The target is the F-box/WD-40 repeat-containing protein At3g52030-like, from Rosales.

Target sequence: MAGIKTLCFNPCSHQVFAGTATGYGFCWDLRMGLLWKTRVSQNSVYSMQHQRNDASTLAVGGIDGVLRLLNQNTGEVISRCILDGYLSPSSQNTLGATQRTRGRRLSEDTAIDSILRSCRPPITCLAVGMKKVITTHNSKYIRIWKFD

Starting nanobody, numbered sequentially along the chain: QVQLVESGGGSVQAGGSLRLSCAASGYTSSIKIMGWFRQAPGKEREGVAALKTSNGYSYYADSVKGRFTVSLDNAKNTVYLQMNSLKPEDTALYYCAALVDGLGAVTRASSYNYWGQGTQVTVSA

Co-folded model of the target and the binder:
Amino acid sequence: MAGIKTLCFNPCSHQVFAGTATGYGFCWDLRMGLLWKTRVSQNSVYSMQHQRNDASTLAVGGIDGVLRLLNQNTGEVISRCILDGYLSPSSQNTLGATQRTRGRRLSEDTAIDSILRSCRPPITCLAVGMKKVITTHNSKYIRIWKFD
Amino acid sequence: QVQLVESGGGSVQAGGSLRLSCAASGYTSSIKIMGWFRQAPGKEREGVAALKTSNGYSYYADSVKGRFTVSLDNAKNTVYLQMNSLKPEDTALYYCAALVDGLGAVTRASSYNYWGQGTQVTVSA
Repeated sequence: MAGIKTLCFNPCSHQVFAGTATGYGFCWDLRMGLLWKTRVSQNSVYSMQHQRNDASTLAVGGIDGVLRLLNQNTGEVISRCILDGYLSPSSQNTLGATQRTRGRRLSEDTAIDSILRSCRPPITCLAVGMKKVITTHNSKYIRIWKFD
Repeated sequence: QVQLVESGGGSVQAGGSLRLSCAASGYTSSIKIMGWFRQAPGKEREGVAALKTSNGYSYYADSVKGRFTVSLDNAKNTVYLQMNSLKPEDTALYYCAALVDGLGAVTRASSYNYWGQGTQVTVSA
């Protein structure tokens, strides 16, 4: 088993989620045991976060640069998204400057390897809010995703 | 080494109740989780409920929370699924299953080692 890279905990459901270096996602219920194990990607998972205002959704990001939304209870992938341009230019060229970006949803039949790596830089960390996902990509900018 | 026999299926009107039973025999001390699964025509088998035999904790799929209850009678080695407020979408062949592997995933049918024959539940509108 490859090493665990990230975890998060949903205190309302008592579920612990984990992501691994080989692309697996796991969910344990602290009282029941292992609920699901899913191969989320072929490569490392770097960050996970459950959405506070949506008890069913888990956001996952990693080395392949694809933002995935999963059903928390089943581990099924609901959608896959990549960065698709910027909605406004950053006014600052400094470490930690924010930049608003559009997320483009991928169709089920889209092969990730068919997308240039420069269009899907690795997601190193993520955080989720009410209607926003925020990611970092080993660059000076913090990316703020907008979904339609 | 473990045999499971379901009973209690049948036809009922929407809003009604049924109680399924699963009698376990053989090497029942090996069972870690007793699970209920269902399969509707044209759909994949899905997890419905599960009970951990060591502590009695239960898991429910979101679609049945608050309506279904799983319980265990240790004296009879029998697990029950009480199904209340039944809906037409609950119509399916219901299976009892036993998981003996401590590392198996509770929601995944492939983790379960022993299966019953299934009992049909039909809910009319």

Every structure and binding effect described here is a computational prediction, not a measurement.

Q: In the starting nanobody, our first baseline, CDR2's Y57 rests on the target's R31. In CDR3, L103 grazes the target's L34, T107 hydrogen-bonds to its L35 backbone, and R108 contacts its W36, T38 and T74. Is the Y57R, L103I, T107S, R108N mutant predicted to outperform the baseline?

A: No, it underperforms badly, with no reliable pose. Arginine at 57 may repel the target's R31, though any of the changes could contribute.

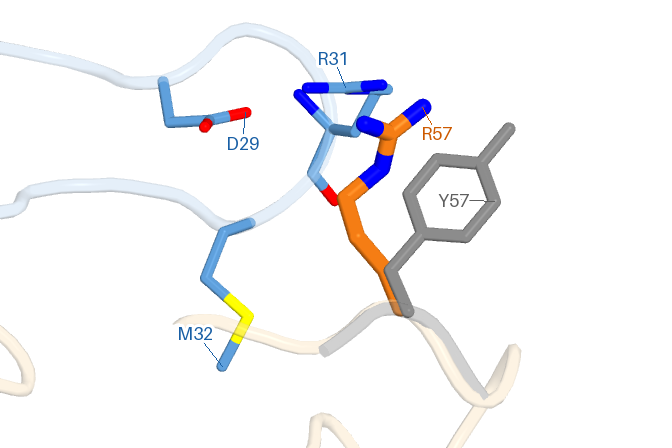
Y57R overlaid on the baseline pose near target D29, R31 and M32, with the old side chain gray, the new one orange and target residues blue. Throughout, dashed lines are the polar contacts of just the one model drawn; only those that persist from model to model count as bonds in the text.

Q: The binder's K52, in CDR2, lies against the target's M32, and T107 against its L35. Would predicted binding be better or worse after K52A and T107D?

A: Far worse, and no convincing complex forms. Alanine lacks lysine's long hydrocarbon stem for covering methionine, while aspartate puts a charge beside leucine.

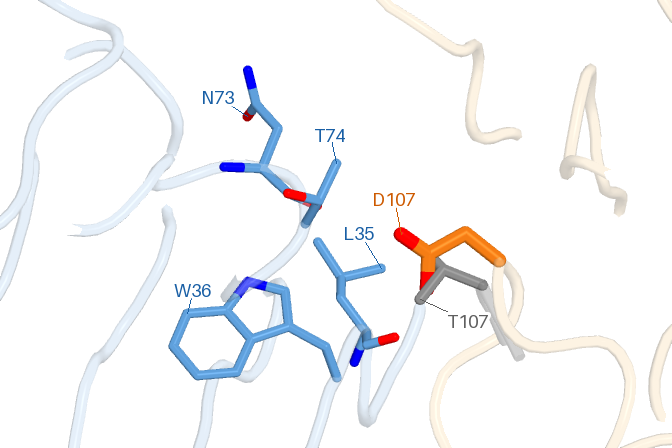
T107D overlaid on the baseline pose near target L35, W36, N73 and T74.

Q: The binder's L51 skims the target's M32. A105 touches the target's L34 and W36, V106 pairs backbones with its L34, and R108 reaches its T38. Is binding predicted to improve with L51F, A105P, V106Q and R108K?

A: No, it is much worse, and the pose is uncertain. Proline may distort the backbone pairing, and glutamine is polar for a spot beside the target's M32 and L35.

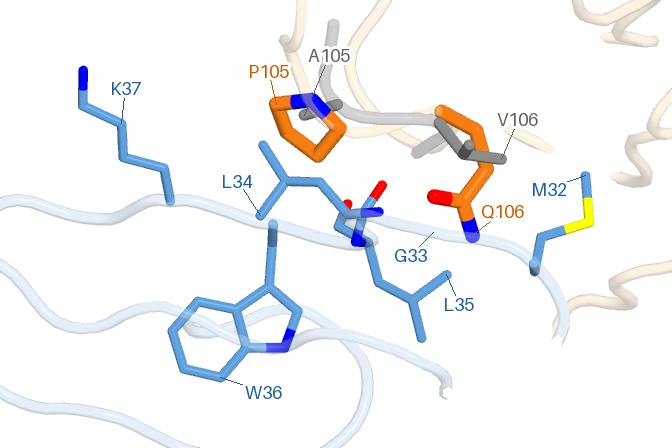
V106Q and A105P overlaid on the baseline pose along target M32 to K37.

Q: In CDR2, L51, K52, Y57 and Y59 gather around the target's R31, M32 and L35. Should the L51Q, K52E, Y57K, Y59E mutant beat the baseline in predicted binding?

A: No, it falls far behind, without a dependable pose. Trading aromatic rings for charged side chains probably strips cover from the target's hydrophobic M32 and L35.

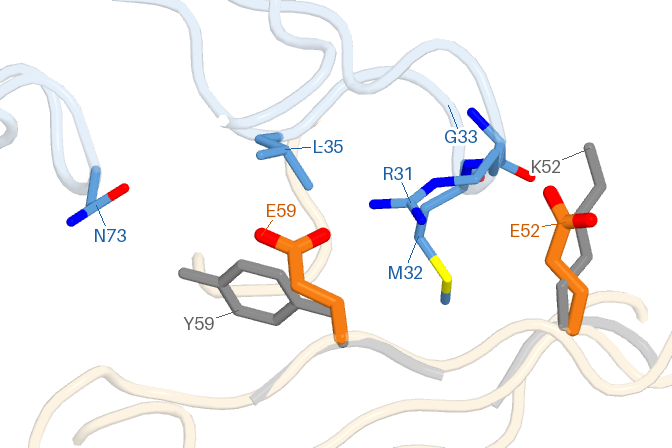
K52E and Y59E overlaid on the baseline pose near target R31, M32, L35 and N73.

Q: The binder's A105 sits against the target's L34 and W36, and V106 against its M32 and L35. Would A105S and V106L make modelled binding better or worse?

A: Worse, with no trustworthy pose. Serine adds polarity in a greasy spot, and leucine lacks the branch next to the backbone that helps valine favor a strand shape. Either could matter.

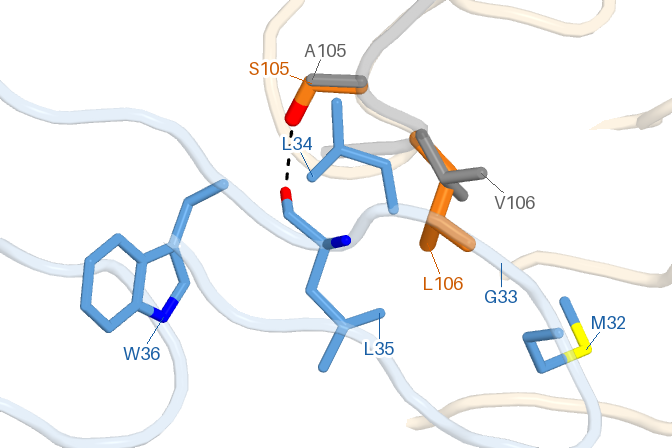
V106L and A105S beside target M32 to W36.

Q: The binder's K52 and Y57 cover the target's M32 and R31, respectively. Does the binder have better predicted binding with K52R and Y57Q?

A: No, far worse, and its placement is unresolved. Position 52 stays positive, so its shape may matter, or the loss may come from removing the ring at 57.

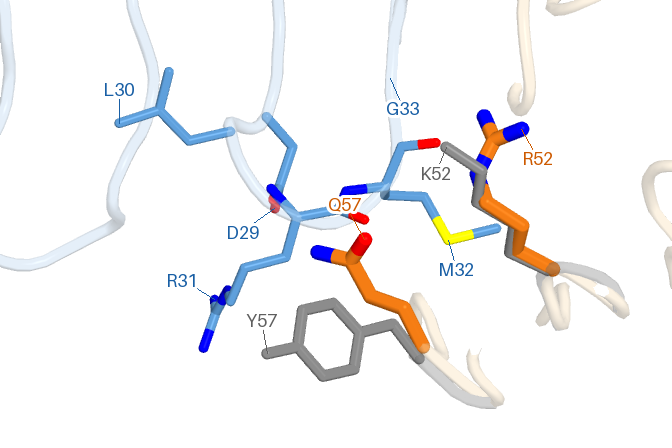
Y57Q and K52R overlaid on the baseline pose near target D29 to G33.

Q: A50 and S58, in CDR2, only brush the target's M32. Is the A50K, S58I mutant expected to outperform the baseline?

A: No, it underperforms. K50 now packs against the target's M32, I58 remains marginal, and the binder's R108 loses its hydrogen bond to the target's T74 backbone. The larger side chains may nudge the binder out of position.

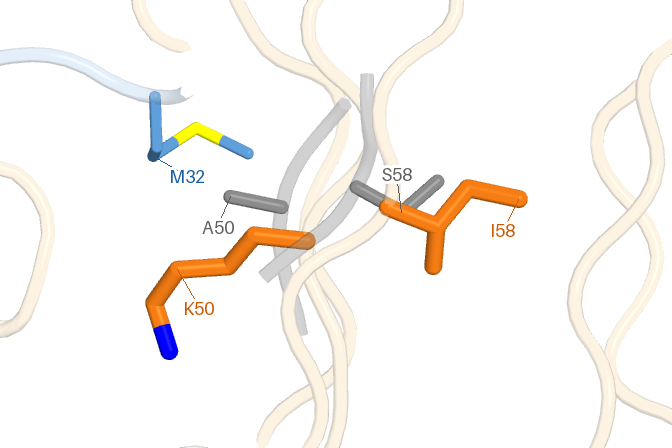
A50K and S58I beside target M32.

Q: The binder's L103 hardly meets the target's L34, while T107 packs against its L35 and hydrogen-bonds to that backbone. Would predicted binding be better or worse after L103D and T107I?

A: Better, and this mutant becomes the baseline. I107 gives up threonine's side-chain hydrogen bond but keeps the backbone pairing and spreads across the target's L35, W36 and T74. D103 stays peripheral. Elsewhere, Y57 gains a hydrogen bond to the target's D29, and Y59 leaves its M32. Broader hydrophobic packing at 107 is a plausible cause, though neither change is tested alone.

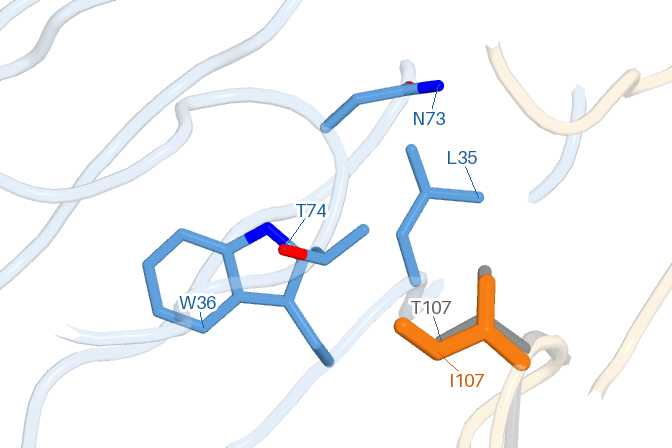
T107I among target L35, W36, N73 and T74.

Q: The binder's K52 meets the target's M32, Y59 its L35 and N73, I107 its L35, W36 and T74, and R108 its T38 and T74. Is binding expected to improve with K52Q, Y59S, I107Y and R108V?

A: No, it is far worse, with no credible pose. Both contacting loops are altered together, so the cause cannot be singled out.

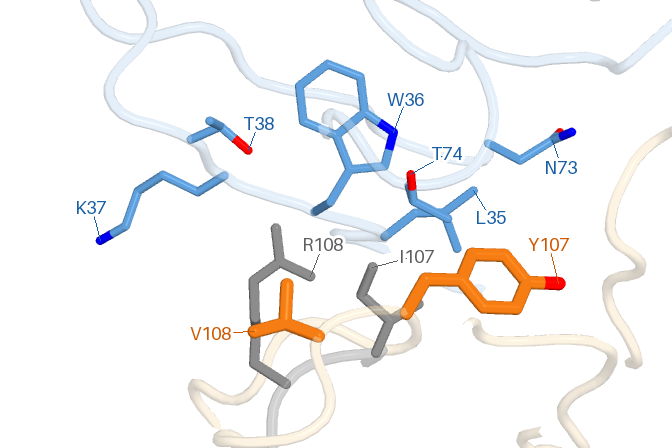
I107Y and R108V near target L35 to T38, N73 and T74.

Q: The binder's K52 presses on the target's M32, which S58 scarcely reaches. Is the K52Y, S58A mutant predicted to outdo the baseline?

A: No, it does much worse and finds no clear pose. As 58 contributes little contact, the likelier problem is a rigid ring replacing flexible lysine.

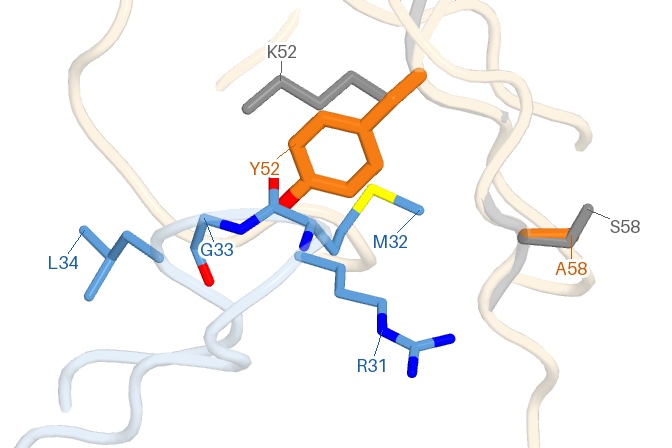
K52Y and S58A overlaid on the baseline pose near target R31 to L34.

Q: The binder's Y59 lies on the target's L35 and hydrogen-bonds to its N73 backbone, while I107 spans its L35, W36 and T74. Would computed binding be better or worse after Y59K and I107D?

A: Worse. Both new residues still touch the target's L35, and D107 keeps the backbone pairing, but their other contacts vanish. The binder's Y57 and D62 also release the target's D29 and N73, although R108 regains its W36. Charged side chains seem to cover this surface poorly.

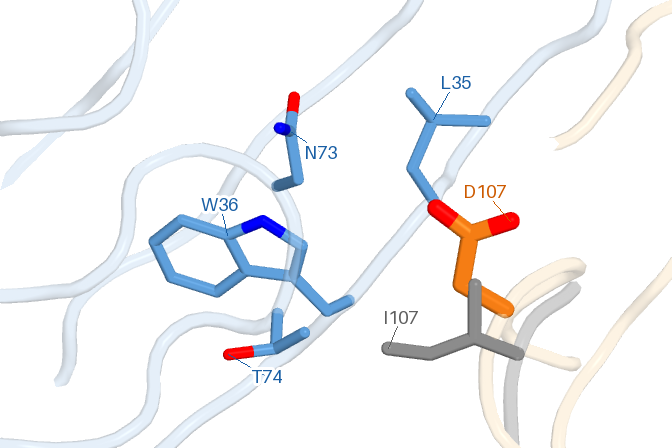
I107D among target L35, W36, N73 and T74.

Q: The binder's Y59 and I107 both rest on the target's L35. Does modelled binding improve with Y59T and I107Y?

A: No, it is far worse, with no settled pose. Threonine may be too short to reach the target's N73, and tyrosine too bulky between its L35, W36 and T74.

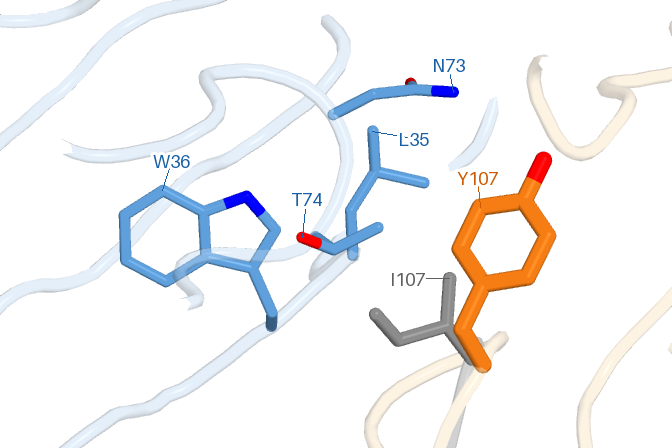
I107Y overlaid on the baseline pose near target L35, W36, N73 and T74.

Q: The binder's K52 touches the target's M32, and A105, V106 and I107 run along its L34 and L35. Is the K52Y, A105V, V106L, I107Q mutant predicted to outperform the baseline?

A: No, it trails by a wide margin and lacks a reliable pose. K52Y and V106L each appeared in earlier losses, and glutamine makes 107 polar, so there are several suspects.

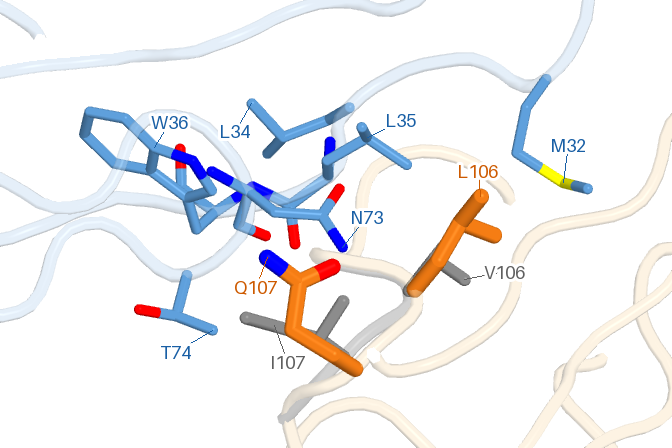
I107Q and V106L overlaid on the baseline pose near target M32, L34 to W36, N73 and T74.

Q: The binder's K52 covers the target's M32, and I107 nestles against its L35, W36 and T74. Would K52N and I107Y leave predicted binding better or worse?

A: Much worse, with the pose in doubt. Asparagine offers little hydrocarbon to methionine, and tyrosine may again crowd position 107.

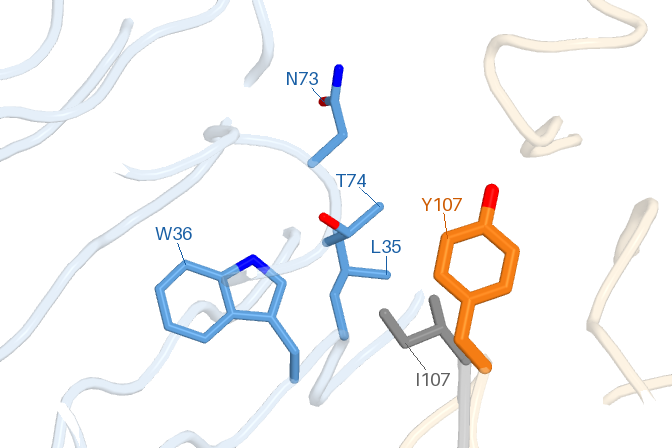
I107Y beside target L35, W36, N73 and T74.

Q: K32, in the binder's CDR1, makes no lasting contact, and S58 grazes the target's M32. V106 packs on the target's M32 and L35, and R108 hydrogen-bonds to its T38 and T74. Is binding predicted to improve with K32Y, S58A, V106I and R108Y?

A: Yes, it is better, and this mutant is the new baseline. Y32 hydrogen-bonds to the target's M32 backbone, while A58 stays marginal. I106 keeps the backbone pairing and packs along the target's M32 through L35. Y108 exchanges arginine's bonds for packing on the target's W36 and K37 and a bond to the K37 backbone. The binder's Y59 returns to the target's M32 and D62 bonds to its N71, while Y57 leaves its D29.

Fuller coverage of the strand probably helps, but no single change can take the credit. Since S58A is tolerated here, K52Y looks more responsible for their earlier joint loss.

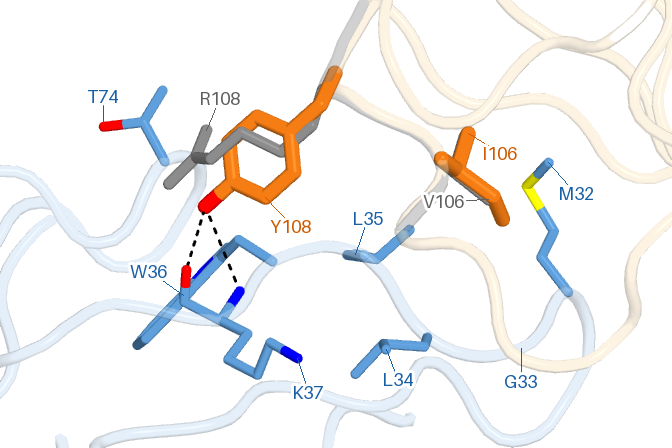
V106I and R108Y along target M32 to K37, with T74.

Q: The binder's Y57 lies against the target's R31, and I106 along its M32 through L35. Is the Y57R, I106V mutant expected to outperform the baseline?

A: No, it underperforms severely, with no convincing pose. Valine at 106 supported a pose in earlier baselines, so suspicion falls mainly on arginine facing the target's positive R31.

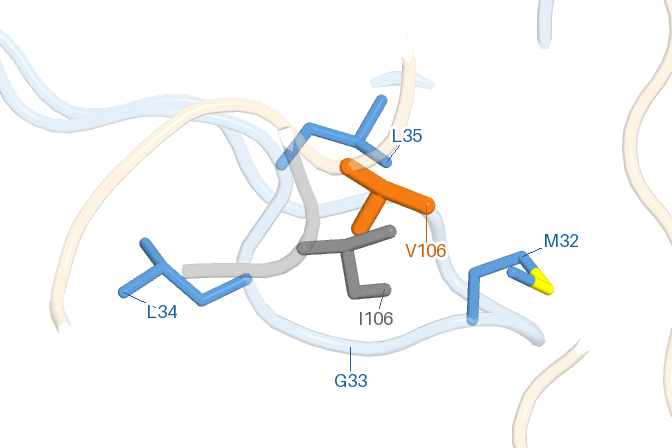
I106V beside target M32 to L35.

The best design carries K32Y, S58A, L103D, V106I, T107I and R108Y. Its predicted binding is far better than the starting nanobody's, and its interface is modelled with moderate confidence.

Final sequence: QVQLVESGGGSVQAGGSLRLSCAASGYTSSIYIMGWFRQAPGKEREGVAALKTSNGYAYYADSVKGRFTVSLDNAKNTVYLQMNSLKPEDTALYYCAALVDGDGAIIYASSYNYWGQGTQVTVSA

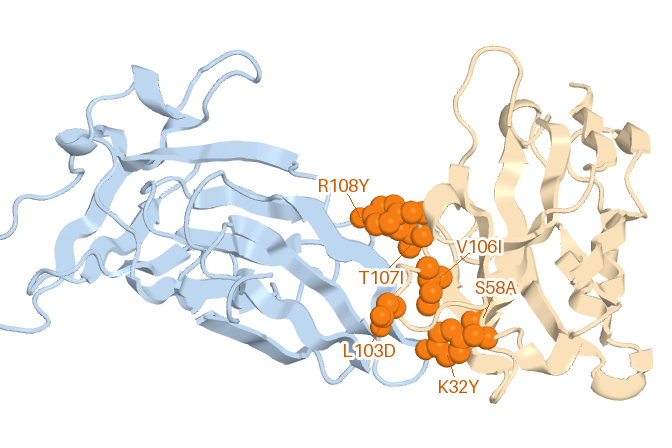
The final complex, with the target pale blue, the binder pale orange and changed side chains as orange spheres.

The predictions favor a CDR3 that pairs backbones with the target's L34 and L35 and covers that strand with hydrophobic side chains. In the best design, this means a small alanine at binder position 105, isoleucines at 106 and 107, and tyrosine at 108 against the target's W36 and K37.

Around the target's R31, M32 and L35, they favor keeping the binder's K52, Y57 and Y59, with Y32 and N55 hydrogen-bonding to the target's backbone. The binder's Y59, Y60 and D62 supply polar partners for the target's N73, and D62 also for its N71.

The predictions discourage replacing binder residues 52, 57 or 59, putting leucine or glutamine at 106, and putting aspartate, serine, glutamine or tyrosine at 107. Every mutant combines several changes, so these preferences are inferred from patterns across them.